# Tuning a nanobody against bacterial ATP synthase subunit delta

Target, bacterial ATP synthase subunit delta: MEDTRLGRRYAQALFETARQYDIVASVEDDLTGINSLLENDPEFRGFLFAPYTSRDEKLAILDRLFSDRVTALTLQAVRLMLEKRREHEIPTVRSEFIKLRREHEGVIHVTVTSAEAMETVQRDALISKLSSVLGKRIEADFEIDPLIIGGVRVAYDNYVMDGSVRGALSKLRERLKYDLLKRIS

Starting nanobody (VHH): EVQLVESGGGVVQPGGSLRLSCAASGFTINGYAMSWVRQAPGKGPEWVSYIGGLSGSTRYADSVKGRFTISRDNSKNTLYLQMNSLRPEDTALYYCAKPLRGGHYTRVDLSSQGTLVTVSS

Here is the predicted structure of the unmutated complex.
């Protein structure tokens, strides 16, 4: 597990500045896109983490790749991290930025794991049902685990609920009620 | 020449569907954020939908959420807006746009001329 404290500091500063300029959504999309490149493009990943390529060369290439494709704020943040040799924290910055945005907006995040890929219609229906049952905006990440026995697994915070879709929704509803009552006390 | 050309507008009854297309030339839409904007008669521009350039993340105005779907086909260099369950209040000139980088996604760098969508019985 990576140390998230430094990544969280970068994310907090970036989020506050993005709020000030009303560009939170744009910065979040930029971070998501950059992390998608890190995950899916071995050449970009190899380049960014190359130990023998100079910082100046890396900065010039970043500018060429991103200067008109991401916000100036996002580019400045990534450049600063590269200059400080913190490029390994970029995935953490994204995850912490999204957590801060969700906290600010009151959004409930869940992870849904199923044995087979859910169709977009199924995903939308599940999100709509979760939102209706819980009375909250829901953002869901969908994962596939062929070893899931029956139904789905729904994870909220550190709590995991297995079973049928209906059973998992009921358990999640009860957990969220408990968490809400705890917060307002 | 950098250009966005839209098509697919027309007249449709309430509850109907249309799919708008926006073909880009002179640049590759892959990697750029793109949006759909509409302008109803006598009103200012209203942002409708957005798709992130690198991320592919989608966003929608509350007035169209659940009814409209933005997508793109990089092999055809084309942006789409699928509009379902259309209402009379969706009547507007629809155009696609490449948002100005670094700003709010209602601020545009490049836009098409627009295609008229009329929803009436």
């Amino acid at each position: 597990m990576e140390d998230t404290r430094l990544g969280r500091r970068y994310a907090q500063a970036l989020f506050e500045t993005a709020r000030q300029y009303d560009i939170v959504a744009s910065v979040e999309d930029d971070l998501t896109g950059i992390n998608s490149l890190l995950e899916n493009d071995p050449e970009f990943r190899g380049f960014l983490f190359a130990p023998y390529t100079s910082r100046d060369e890396k900065l010039a290439i970043l500018d060429r790749l991103f200067s008109d494709r991401v916000t100036a704020l996002t580019l400045q943040a990534v450049r600063l991290m590269l200059e400080k040799r913190r490029e390994h924290e970029i995935p953490t910055v994204r995850s912490e930025f999204i957590k801060l945005r969700r906290e600010h907006e009151g959004v409930i995040h869940v992870t849904v794991t199923s044995a087979e890929a859910m169709e977009t219609v199924q995903r939308d229906a599940l999100i709509s049902k979760l939102s209706s049952v819980l009375g909250k905006r829901i953002e869901a990440d969908f994962e596939i685990d062929p070893l899931i026995i029956g139904g789905v697994r729904v994870a909220y915070d550190n709590y995991v609920m297995d079973g049928s879709v209906r059973g998992a929704l009921s358990k999640l509803r009860e957990r969220l009620k408990y968490d809400l009552l705890k917060r307002i006390s | 020449e950098v250009q966005l050309v839209e098509s697919g507008g027309g007249v449709v009854q309430p509850g109907g569907s249309l799919r708008l297309s926006c073909a880009a030339s002179g640049f590759t839409i892959n990697g750029y954020a793109m949006s759909w904007v509409r302008q109803a008669p006598g009103k200012g521009p209203e942002w409708v939908s957005y798709i992130g350039g690198l991320s592919g993340s989608t966003r929608y105005a509350d007035s169209v959420k659940g009814r409209f779907t933005i997508s793109r086909d990089n092999s055809k260099n084309t942006l789409y807006l699928q509009m379902n369950s259309l209402r009379p209040e969706d009547t507007a000139l629809y155009y696609c746009a490449k948002p100005l980088r670094g700003g709010h996604y209602t601020r545009v760098d490049l836009s098409s001329q627009g295609t008229l969508v009329t929803v009436s019985s």

The site is mostly helical, running from target Asp22 to Gly33 and including a second stretch around target Phe66 to Arg69. In the starting model, binder Tyr50 hydrogen-bonds to target Asp29, and binder Arg59 forms a salt bridge with the same residue. Numbering is sequential along each chain and follows no antibody scheme.

All structures and binding effects here are computed, so read them as predictions rather than measurements. Each design is built on the template, meaning the best sequence so far, and compared with it.

## 1. G31Y/S55R/R101H

Binder Gly31 grazes target Arg69, and binder Ser55 rests on target Asp29 and Thr32. Binder Arg101 lies against target Ser67 and Asp68, hydrogen-bonding to the Ser67 backbone.

Bearing these substitutions, the binder is predicted to bind much less strongly. No reliable pose emerges, and the loss cannot be assigned to any one change.

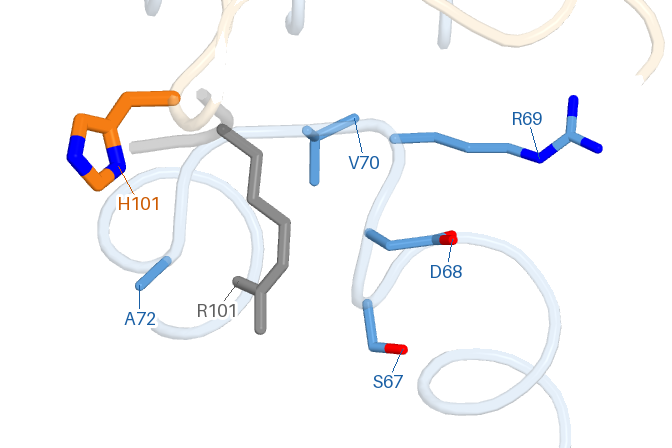
R101H overlaid on the template's pose near target Ser67 and Asp68, with the old side chain gray, the new one orange and target residues blue. Only one of the repeated predictions is pictured each time, with dashes for its possible hydrogen bonds; only those that persist from model to model count as bonds in the text.

## 2. Y32D

Binder Tyr32 lies against target Asp68 and Arg69. For the Y32D variant, predicted affinity declines.

The model cannot place this binder with confidence. Aspartate probably gives up the ring's broad contact surface while bringing a negative charge close to target Asp68.

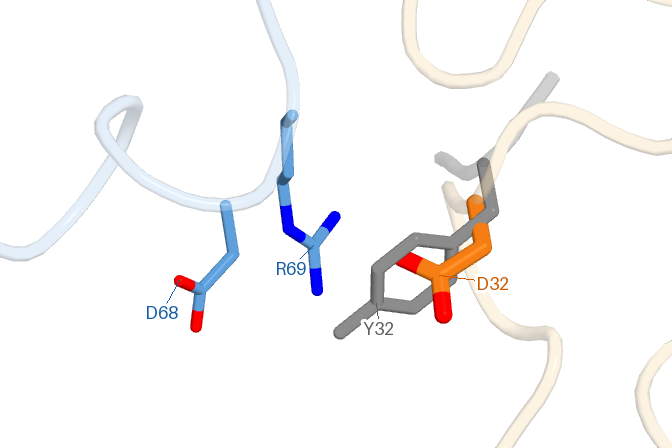
Y32D beside target Asp68 and Arg69.

## 3. S55E

Binder Ser55, nestled against target Asp29 and Thr32, becomes glutamate. The sequence containing S55E is expected to bind far more loosely.

There is no dependable pose to inspect, but a longer, acidic side chain could both crowd the helix and repel target Asp29.

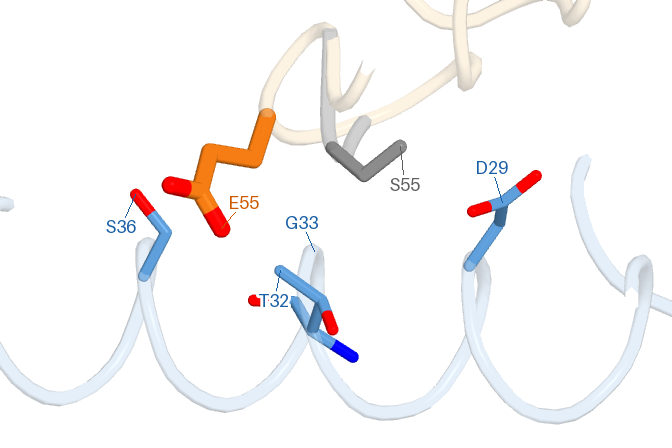
S55E with target Asp29, Thr32, Gly33 and Ser36.

## 4. S55H

Histidine now replaces the same serine beside target Asp29 and Thr32. The binder carrying S55H underperforms the template in predicted binding.

Its placement is again uncertain. Since a mostly neutral ring also loses, size probably matters here as well as charge.

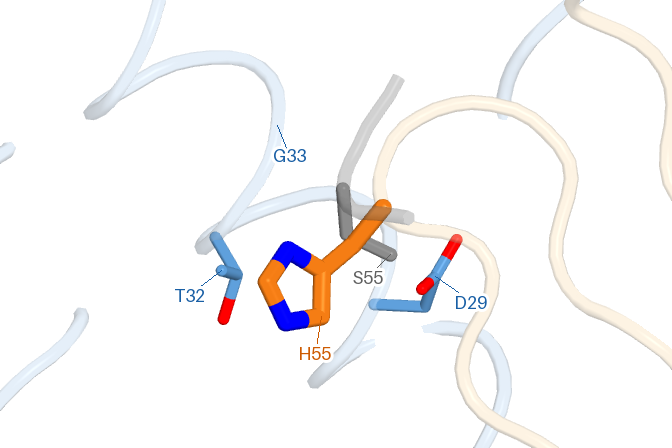
S55H with target Asp29, Thr32 and Gly33.

## 5. N30R/Y32Q/R101Y

The backbone of binder Asn30 hydrogen-bonds to target Arg69, while binder Tyr32 and Arg101 together cover target Ser67 to Arg69. Incorporating N30R/Y32Q/R101Y is predicted to reduce affinity.

No convincing complex results. All the substitutions face the same target stretch and may loosen the hold there, though their effects cannot be separated.

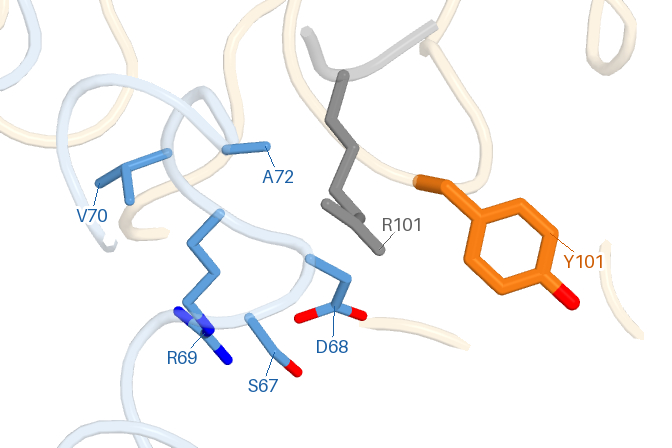
R101Y superimposed on the template's pose near target Ser67 to Val70.

## 6. S55I/G103T/Y105T

Binder Ser55 contacts target Asp29 and Thr32, binder Gly103 skims target Ile23 and Ser26, and binder Tyr105 leans on target Ala25. For this variant, the computed result is a loss in binding relative to the template.

The new contacts are unresolved. Extra bulk at binder position 55 or removal of the ring at 105 could contribute.

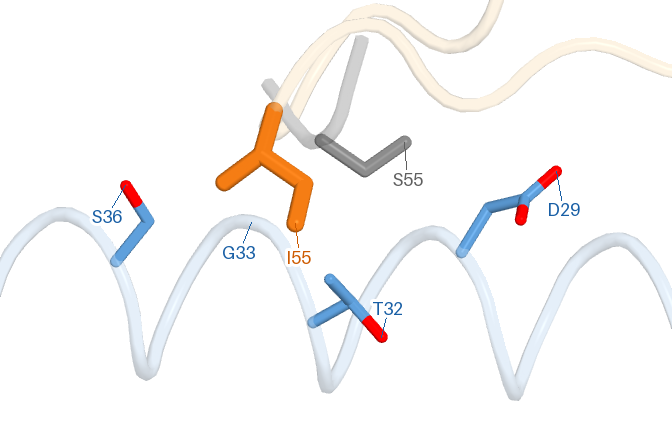
S55I laid onto the template's pose beside target Asp29, Thr32 and Gly33.

## 7. R59Y

Binder Arg59 sits against target Ala25 and makes the salt bridge to target Asp29. With R59Y, the binder is expected to bind less strongly.

The model finds no trustworthy pose. Tyrosine can pack and hydrogen-bond but has no positive charge, so losing the salt bridge is the likely cost.

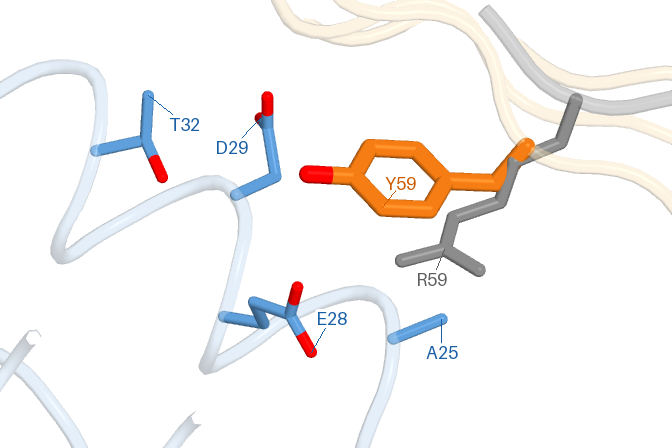
R59Y with target Ala25, Glu28, Asp29 and Thr32.

## 8. S57R

Binder Ser57 only brushes target Asp29 and Thr32. For the S57R variant, modelled affinity holds about steady, and the template keeps its serine.

Binder Arg57 forms salt bridges with target Glu28 and Asp29 and rests on target Thr32, while binder Arg101 gains contact with target Val70 and Thr71. However, these arginines lie close together. Their repulsion, plus the cost of stripping water from charged groups, may cancel the benefit.

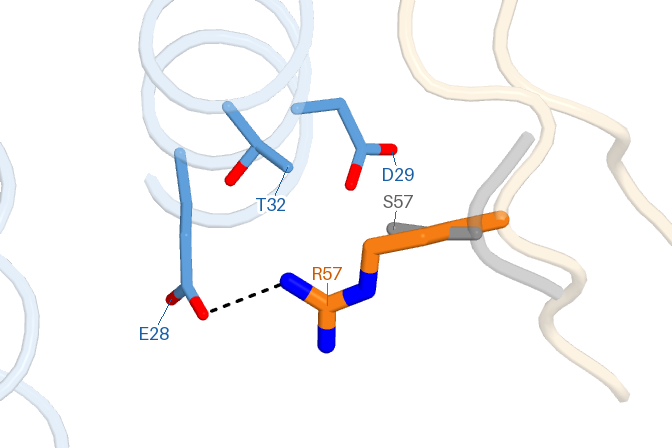
S57R with target Glu28, Asp29 and Thr32.

## 9. N30D/L54I/R101S

Binder Leu54 fits against target Gly33 and Phe66, while binder Asn30 and Arg101 hydrogen-bond with target Arg69 and Ser67, respectively. The sequence containing these substitutions is predicted to bind more loosely.

Without a settled pose, the cause stays open. Serine may be too short to reach the target backbone, and isoleucine's branching may fit less well than leucine's.

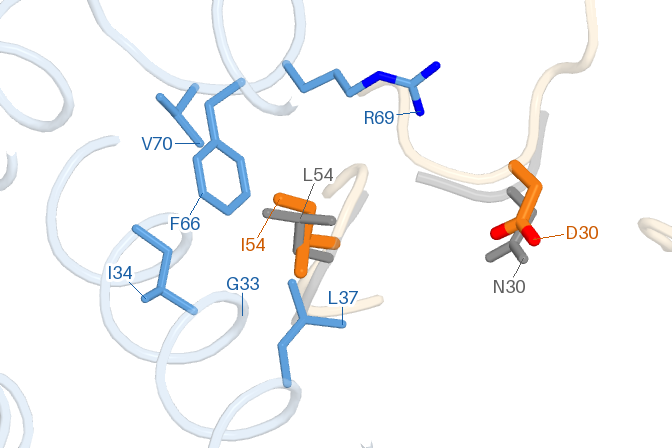
L54I and N30D with target Gly33, Leu37, Phe66 and Arg69.

## 10. G31D/S57L/R59G

Binder Gly31 lightly touches target Arg69, binder Ser57 grazes target Asp29 and Thr32, and binder Arg59 pairs with that aspartate. This design falls far short of the template in computed binding.

It has no reliable pose. Removing binder Arg59 is a plausible cause given design 7, though the other substitutions may add to the loss.

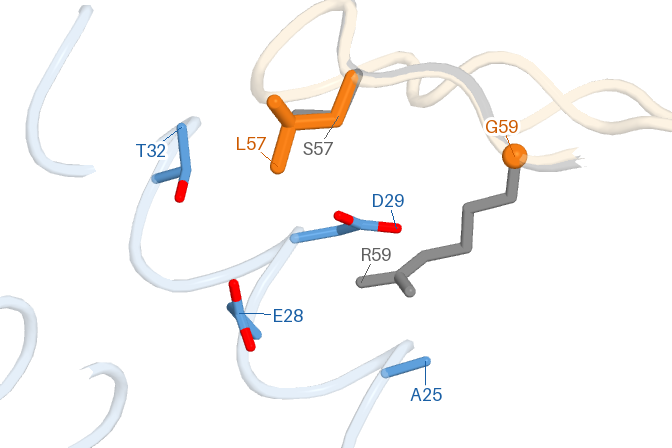
R59G and S57L overlaid on the template's pose near target Ala25, Glu28, Asp29 and Thr32.

## 11. R101F

Binder Arg101, which contacts target Ser67 and Asp68, now changes alone. Incorporating R101F is expected to lower affinity.

The bound arrangement is uncertain, but a phenyl ring cannot donate a hydrogen bond to the target Ser67 backbone, which may explain the decline.

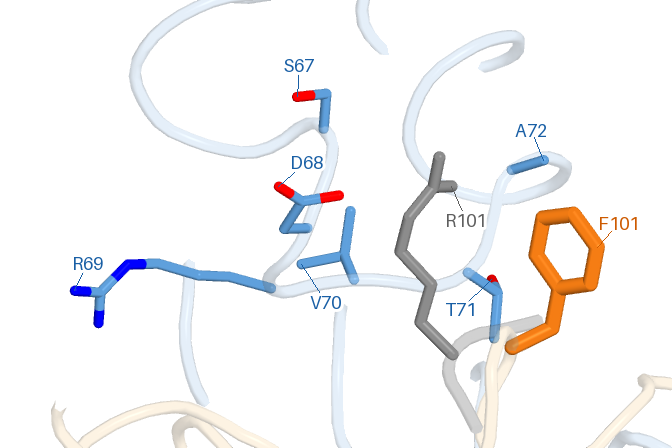
R101F beside target Ser67 through Ala72.

## 12. G102N

Binder Gly102 makes only glancing contact with target Ile23, Thr71 and Ala72. For G102N, the predicted result is a large gain in binding, and this design becomes the template.

Binder Asn102 hydrogen-bonds to the backbone of target Ala72. Binder Asn30 loses its bond to target Arg69, and binder Arg101 stops packing against target Ser67, although it keeps its hydrogen bond there. The new anchor apparently outweighs these losses, and replacing glycine may also steady the loop.

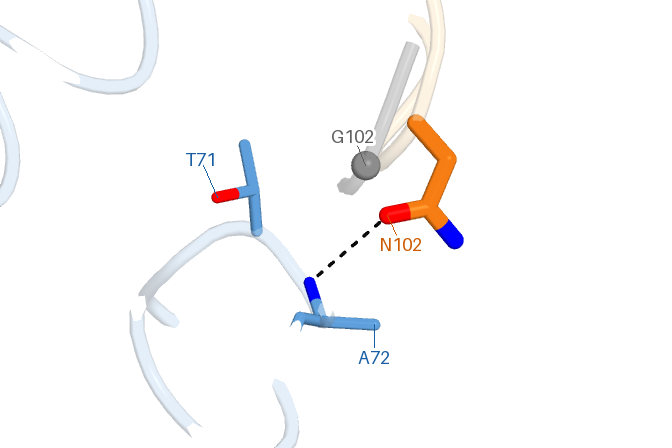
G102N with target Thr71 and Ala72.

## 13. G52R

In the G102N template, binder Gly52 just reaches target Asp29. Bearing G52R, the binder is modelled to bind much less strongly.

No credible pose is found. Although arginine complements the nearby acid in charge, there is probably too little room for it here.

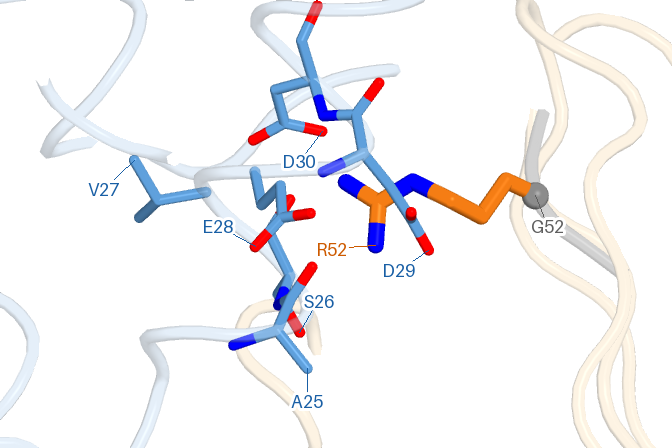
G52R placed on the template's pose beside target Ala25 through Asp30.

## 14. G103D

Binder Gly103 skims target Asp22, Ile23 and Ser26. For the G103D variant, predicted affinity declines sharply.

Binder Asp103 finds no stable partner. Binder Asn102 loses its bond to target Ala72, and binder His104 and Tyr105 lose their packing against target Asp22 and Ala25. Repulsion from this acidic part of the target may displace the loop.

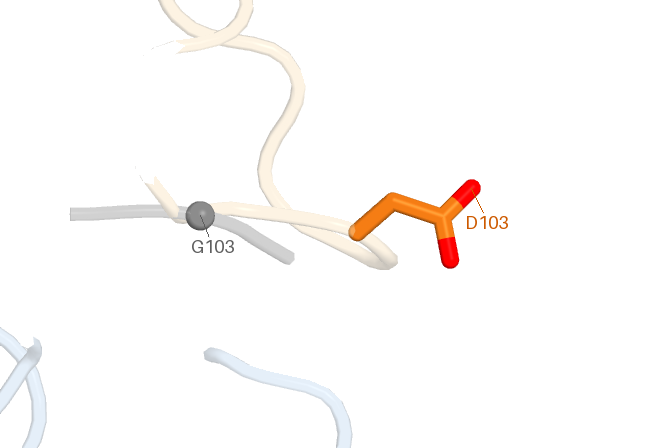
G103D with the template laid onto the new pose and no target residue close enough to draw.

## 15. N30D/R101K/G103I

In the template, binder Asn30 grazes target Arg69, binder Arg101 hydrogen-bonds to the backbones of target Ser67 and Val70, and binder Gly103 brushes target Asp22, Ile23 and Ser26. The sequence containing N30D/R101K/G103I is predicted to bind more tightly and becomes the template.

Binder Lys101 keeps the bond to target Ser67 and rests against target Val70. Binder Asp30 and Ile103 make only marginal contact, and binder His104 no longer leans on target Asp22. These contacts do not clearly explain the gain, and no single substitution can take the credit.

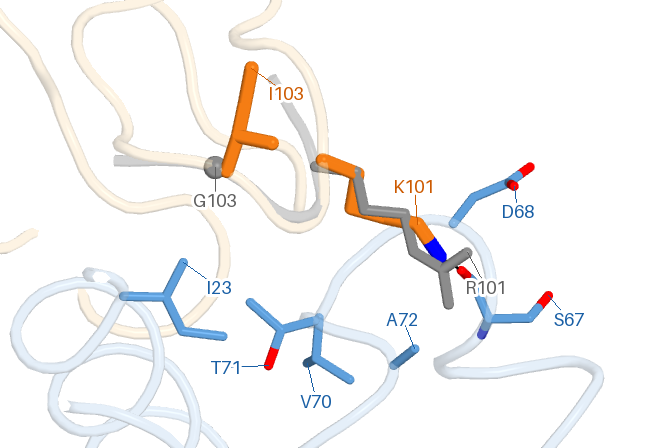
R101K and G103I with target Ile23, Ser67 and Val70.

## 16. I103D

Binder Ile103 lightly touches target Ile23 and Ser26. The binder carrying I103D underperforms the template by a wide margin in predicted binding.

Binder Asp103 makes similarly faint contact, while binder Arg59 loses its packing against target Ala25. That seems too little to explain the drop. Since aspartate loses against both glycine and isoleucine, its charge is the likely problem.

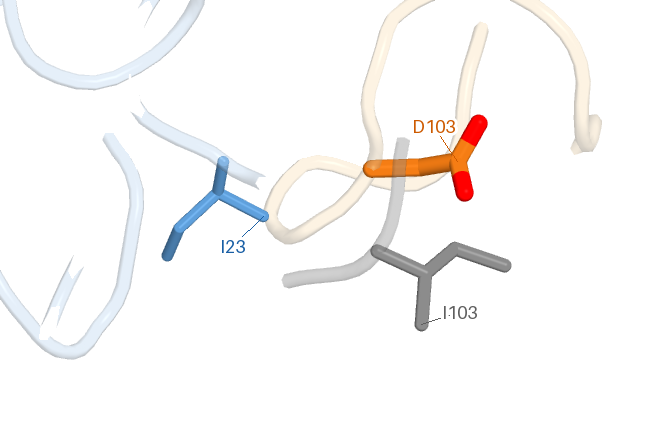
I103D beside target Ile23.

## What the target wants

The best sequence is design 15, which carries N30D/R101K/G102N/G103I. It is predicted to bind far better than the starting nanobody, with moderate confidence in the modelled interface.

Final sequence: EVQLVESGGGVVQPGGSLRLSCAASGFTIDGYAMSWVRQAPGKGPEWVSYIGGLSGSTRYADSVKGRFTISRDNSKNTLYLQMNSLRPEDTALYYCAKPLKNIHYTRVDLSSQGTLVTVSS

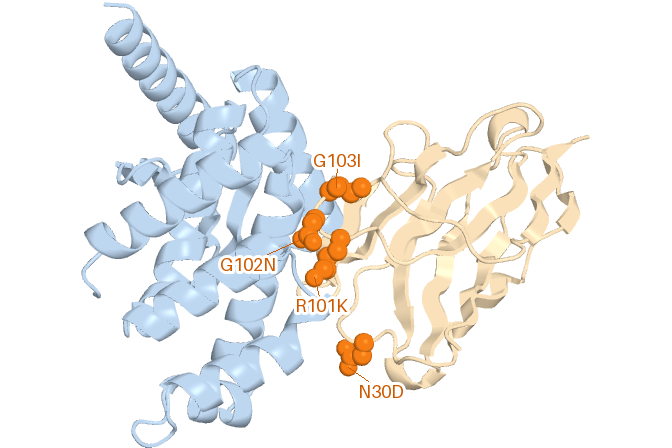
The final complex, with the target pale blue, the binder pale orange and side chains that differ from the start as orange spheres.

Around target Asp29, the predictions favor keeping a positive Arg59 and a small Ser55 on the binder. Along the target backbone, they favor a long, positive hydrogen-bond donor at binder position 101, reaching target Ser67, and asparagine at binder position 102, reaching target Ala72. That asparagine is the only substitution predicted to help on its own.

Binder Tyr32 supplies aromatic packing against target Asp68 and Arg69. Binder Tyr50 adds its hydrogen bond, and binder Leu54 and Tyr105 add hydrophobic contact, though none of these last three is varied alone.

The predictions argue against acids at binder positions 32, 55 and 103, bulky side chains at 52 and 55, and aromatic replacements at 59 and 101. Positive charge near the target's acids is not enough by itself: even the new salt bridges from binder position 57 leave predicted affinity about the same.